# Side-chain chemistry at a minibinder interface with DDX49

A site that mixes hydrophobic and charged side chains poses a double problem: a binder must cover the nonpolar surface while leaving each nearby charge a partner or access to water. Our site lies on the helicase C-terminal domain of mouse probable ATP-dependent RNA helicase DDX49, and our minibinder has 77 residues. All structures and binding effects here are computed predictions rather than measurements.

Target sequence: QLDQRYLLVPEKVKDAYLVHLVQTFQDQLEDCSIIIFTNTCKTCQILCMMLRKFNFPTVALHSMMKQKERFAALAKFKSSIYRILIATDVASRGLDIPTVQVVINHNTPGLPKIYIHRVGRTARAGRQGQAITLVTQYDIHLLHAIEEQIKQQLAELVVEEAEVL

Starting binder: PPPPGSPEGQRLAEYEQLLRNLHAQLLRKFTEKIEEITNAMGAGDMDYVEVPEAVWDKAFNDLKEEMRRKREAWLRQ

This is the structural model for those sequences.
Amino acid sequence: QLDQRYLLVPEKVKDAYLVHLVQTFQDQLEDCSIIIFTNTCKTCQILCMMLRKFNFPTVALHSMMKQKERFAALAKFKSSIYRILIATDVASRGLDIPTVQVVINHNTPGLPKIYIHRVGRTARAGRQGQAITLVTQYDIHLLHAIEEQIKQQLAELVVEEAEVL
Amino acid sequence: PPPPGSPEGQRLAEYEQLLRNLHAQLLRKFTEKIEEITNAMGAGDMDYVEVPEAVWDKAFNDLKEEMRRKREAWLRQ
């Protein structure tokens, strides 16, 4: 069963909230695997290196990587030593990415079909899954388009600012 | 630990908030610094430029030292 939520954040602190979410899920769930989707290769690289510097074993998957590098990253993720994968939509297509416990949308998807594709990486075969979408004030219309397509309102994830900042 | 309502407990709570604020600053400044470096190397918003690990390490360590100095300055008050 899929638990779908959004987190409304100012753009300038979005990454602090991302780190907080990752830490929270890693603390709460045994062997928590996480996919973080983002929309550019540049952002994918930055987030991957940021999380590594903050001691989260993380691999990146984006289209500017050579094919051998993409397969190696996926193998590391499948081994469970690297429990966090940061991916772009294009780079994830056609690869055997395992079902994960948590999907985080670092950006609000521009089209509802992208959202559905991303969150389909969790909550399969009777297993529970969670999807959290980071939404800025500029993305609210995209959130509404997603809700209209899936015929469901996403619940707000409430996070105390003092616990993040 | 000191009682929360005591002056010592309030000082401890302030220190813990400082550490969280410094952590958030480190995250923000690191991301901004790498963005600046990537752009200077000729990458646009959609472009990808591989940044050498030594560049990542230096940027992060410089900012960690800045945060350490801020923490120590606060403690001397």

Each step compares one binder mutation with the parent, meaning the best design so far.

## Step 1: W56->L

It would seem that W56->L leaves predicted affinity where it was. In binder helix 2, tryptophan touches target Q45, I46 and M49, whereas leucine keeps only M49. The ring's extra reach appears dispensable but harmless, and the parent retains W56.

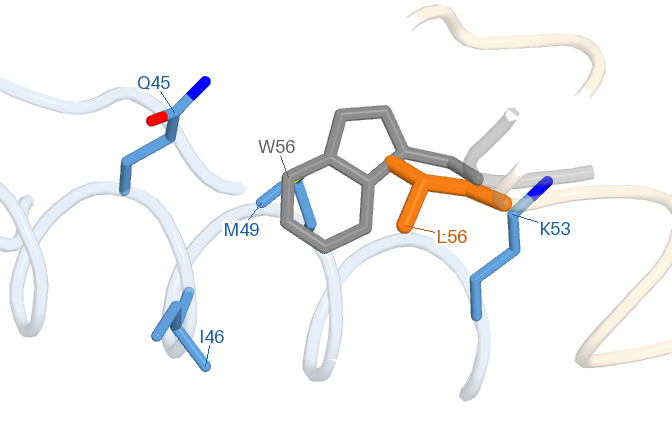
W56->L, with the old side chain gray, the new one orange, and target Q45, I46, M49 and K53 blue. Dashes in these pictures mark polar contacts in a single prediction; some don't hold up in repeat predictions, and the text doesn't count them.

## Step 2: L27->I

The L27->I variant's predicted affinity increases. This helix 1 position keeps its contacts with target A16, V19 and F54 and trades M50 for D15. Binder R20 and T31 also gain contact with target E163 and I46, respectively. The residues are isomers, so the gain probably comes from shape: isoleucine branches closer to the backbone. I27 is carried forward.

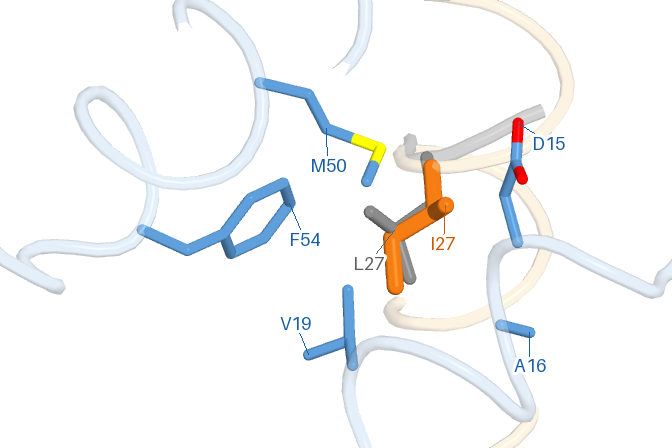
L27->I among target D15, A16, V19, M50 and F54.

## Step 3: I27->R

In a word, the prediction for I27->R is worse, and by a large margin. Arginine hydrogen-bonds to the backbone of target E163 but gives up D15 and A16. The binder shifts, and its Q17 and R20 lose their hydrogen bonds to the target backbone. A long, charged side chain seems ill suited to this mostly nonpolar patch, and I27 stays.

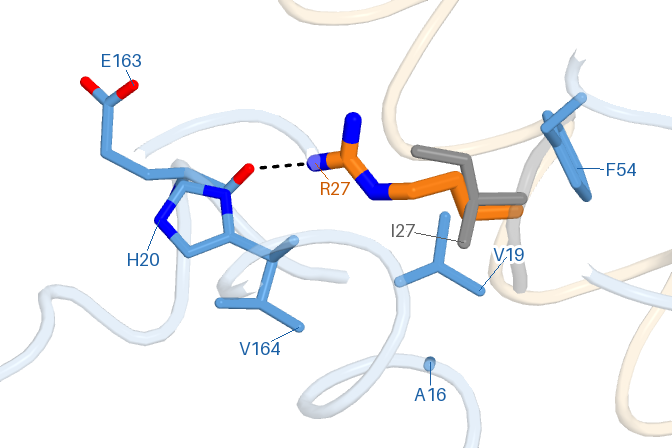
I27->R near target A16, V19, F54 and E163, with the old binder laid onto the new pose.

## Step 4: T38->D

With T38->D, binding is expected to fall far below the parent's. Threonine in helix 1 only grazes target K42. The variant cannot be placed reliably, so its contacts offer no explanation. Aspartate's low helix propensity and the cost of desolvating its charge are possible causes. The mutation is dropped.

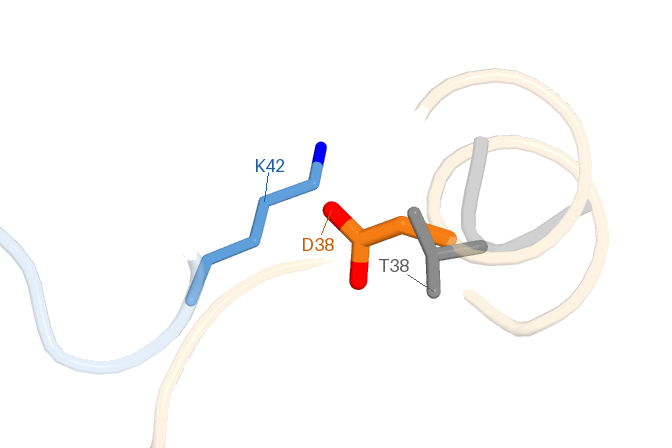
T38->D beside target K42, with the variant laid onto the parent's pose.

## Step 5: N21->R

N21->R in the binder is expected to leave affinity intact. Asparagine in helix 1 scarcely reaches target L165, while the longer arginine rests against it. Added contact with this terminal loop residue apparently counts for little, and N21 remains.

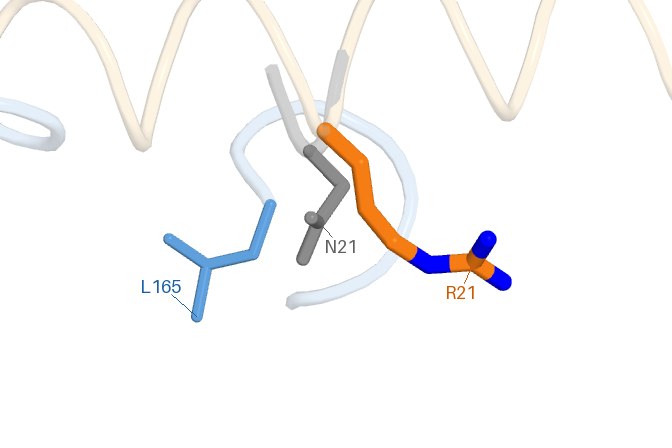
N21->R beside target L165.

## Step 6: I27->M

It would seem that I27->M leaves predicted affinity lower. Methionine still meets target A16, V19 and F54 but loses D15. Hydrophobicity alone appears insufficient here, perhaps because a flexible, unbranched chain fills the space less snugly. The parent keeps isoleucine.

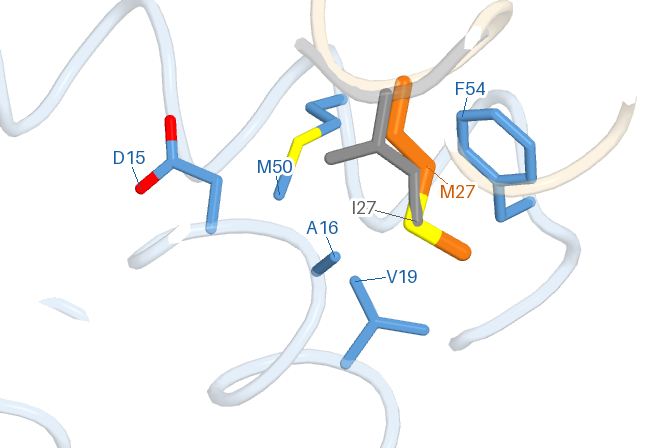
I27->M among target D15, A16, V19, M50 and F54.

## Step 7: A24->Y

The A24->Y variant's modelled affinity decreases. Alanine in helix 1 sits against target L165, and tyrosine extends to V13 and A16 as well. Elsewhere a salt bridge forms, but binder T31, Y48 and W56 lose contact with target I46, C41 and Q45, respectively. Accommodating the ring may disturb distant packing. A24 stays.

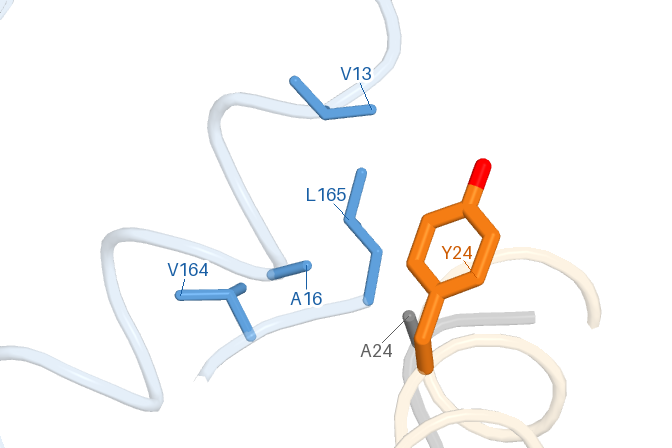
A24->Y near target V13, A16, V164 and L165.

## Step 8: F30->W

Summed up briefly, the prediction for F30->W is far worse. Phenylalanine in helix 1 lies against target M49, M50 and K53. Tryptophan yields no dependable binding arrangement, so crowding by its larger ring is only an inference. F30 is retained.

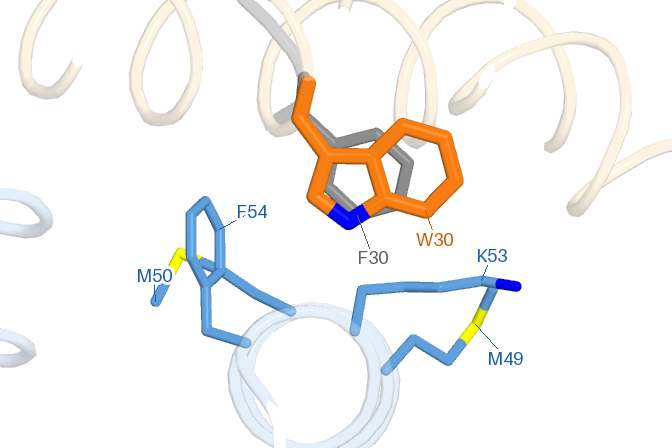
F30->W with target M49, M50, K53 and F54.

## Step 9: F60->E

Once F60->E is introduced, binding is expected to drop sharply relative to the parent. Phenylalanine in helix 2 covers target K53 and F54, while the variant's placement is too uncertain to assign contacts. Glutamate could in principle pair with the lysine, but it probably cannot replace the ring's nonpolar surface. F60 stays.

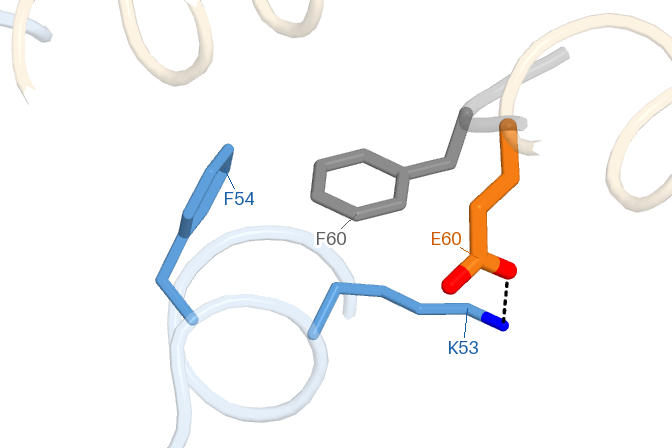
F60->E with target K53 and F54.

## Step 10: T38->L

T38->L in the binder is expected to raise affinity. Where threonine brushes target K42, leucine settles against Q45. Binder I34 gains target M49 and M50, and binder E35 moves from target K42 to I46, although some other contacts lapse. Taken with the aspartate result, this suggests a preference for a nonpolar, helix-favoring residue. L38 joins I27 in the parent.

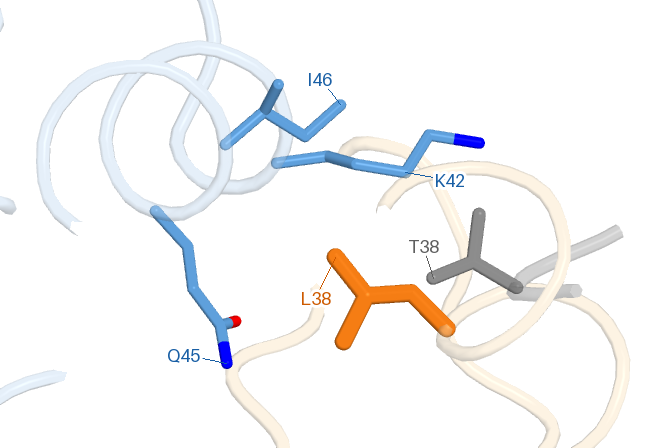
T38->L beside target K42, Q45 and I46.

## Step 11: Y48->H

It would seem that Y48->H leaves computed affinity much lower. From the binder's loop, tyrosine contacts target Q45 and H62. Histidine meets target K66 instead, and binder A24, F30 and L38 each lose some packing. The larger ring may anchor the loop in a way that also seats helix 1. Y48 is kept.

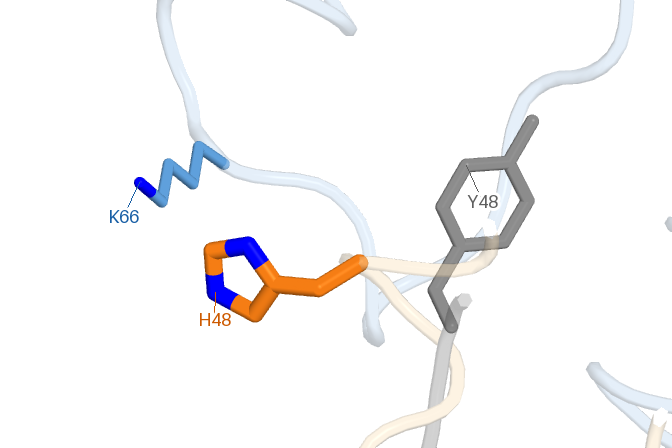
Y48->H near target K66, with the old binder laid onto the new pose.

## Step 12: M46->E

The M46->E variant's predicted affinity rises. This loop methionine only skims target M64, and glutamate makes similarly faint contact with target N39, T40, C41, S63 and M64. These contacts do not explain the gain, though an acid may suit the fairly polar surroundings. E46 is carried forward.

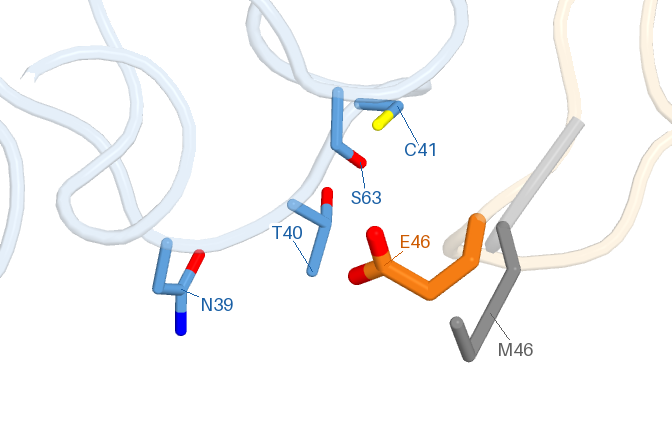
M46->E near target N39, T40, C41 and S63.

## Step 13: F30->M

In a word, the prediction for F30->M is neutral. Methionine keeps target M50 and K53 and exchanges M49 for F54, while binder T31 gains packing. A flexible hydrophobe can apparently adapt to a space that the bulkier tryptophan cannot. The parent keeps F30.

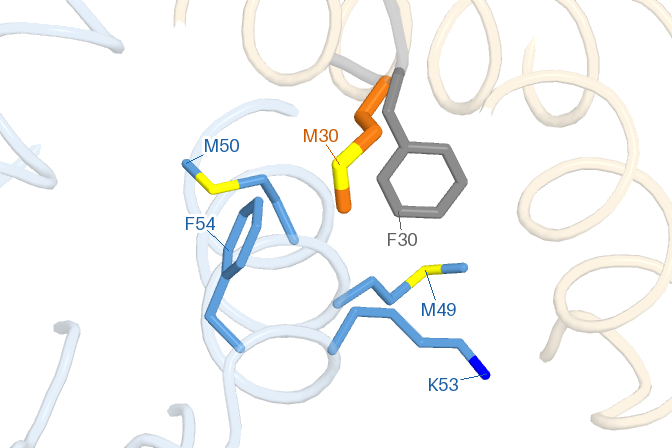
F30->M with target M49, M50, K53 and F54.

## Step 14: E46->D

With E46->D, binding is expected to stay level with the parent's. The shorter acid remains in light contact with target T40, C41 and M64 but no longer reaches N39 or S63. Charge or polarity may therefore matter more than length. E46 stays.

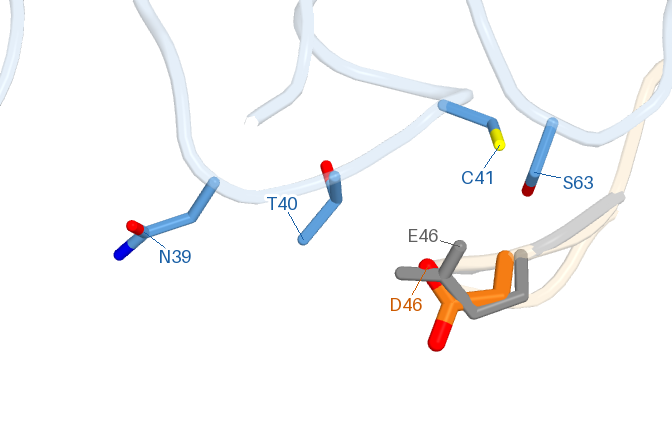
E46->D near target N39, T40, C41 and S63.

## Step 15: T31->E

T31->E in the binder is expected to lower affinity. Threonine in helix 1 lightly touches target D15, I46 and M50. Glutamate presses closer to them, bringing its negative charge near that of D15. Repulsion plausibly outweighs the added packing, and T31 remains.

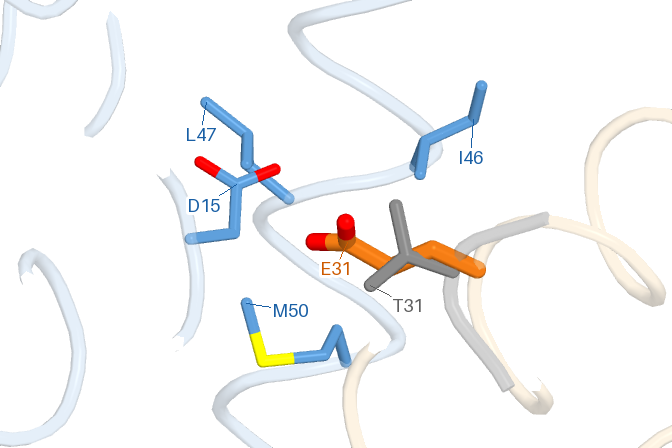
T31->E among target D15, I46, L47 and M50.

## Step 16: N39->D

It would seem that N39->D leaves predicted affinity about the same. The hydrogen bond from this helix 1 position to target K42 becomes a salt bridge, and binder E35 also pairs with that lysine. However, K42 loses its packing with binder L38 and its hydrogen bond to the backbone of binder A43. The changes may cancel, and N39 stays.

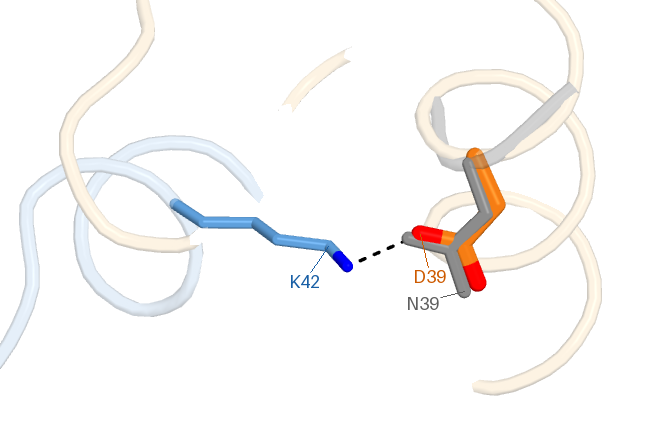
N39->D beside target K42.

## Step 17: I27->W

The I27->W variant's computed affinity decreases steeply. In the current parent, isoleucine touches target D15, A16, V19, M50 and F54. Tryptophan loses D15 and A16, and the hydrogen bond from binder Q17 to the backbone of target L165 breaks. The indole is probably too bulky for the helix to seat properly, and I27 is retained.

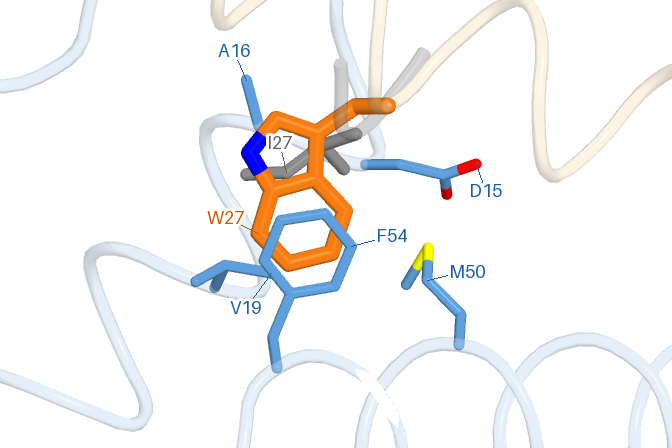
I27->W among target D15, A16, V19, M50 and F54.

## L27->I + T38->L + M46->E

The best design in the series carries L27->I + T38->L + M46->E. It is predicted to bind far better than the starting binder, and its interface is modelled with confidence.

Final binder: PPPPGSPEGQRLAEYEQLLRNLHAQLIRKFTEKIEEILNAMGAGDEDYVEVPEAVWDKAFNDLKEEMRRKREAWLRQ

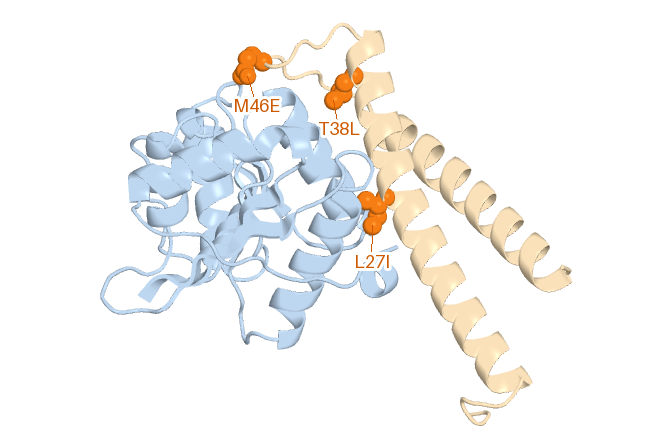
The final complex, with the target pale blue, the binder pale orange, and the side chains that differ from the start as orange spheres.

## What this target wants from a binder

The predictions favor a closely fitted hydrophobic face over target A16, V19, I46, M49, M50 and F54. On the binder, that means isoleucine at 27, phenylalanine or methionine at 30, leucine at 38 and phenylalanine at 60, supported by I34. Tyrosine at 48 appears to anchor the loop against target Q45 and H62, while binder position 56 accepts tryptophan or leucine.

Around that face, the predictions favor either acid at binder position 46, and accept asparagine or aspartate at 39 to partner target K42. They disfavor bulky rings at binder positions 24 and 27, arginine or methionine at 27, tryptophan at 30, histidine at 48, and acids at 31, 38 and 60.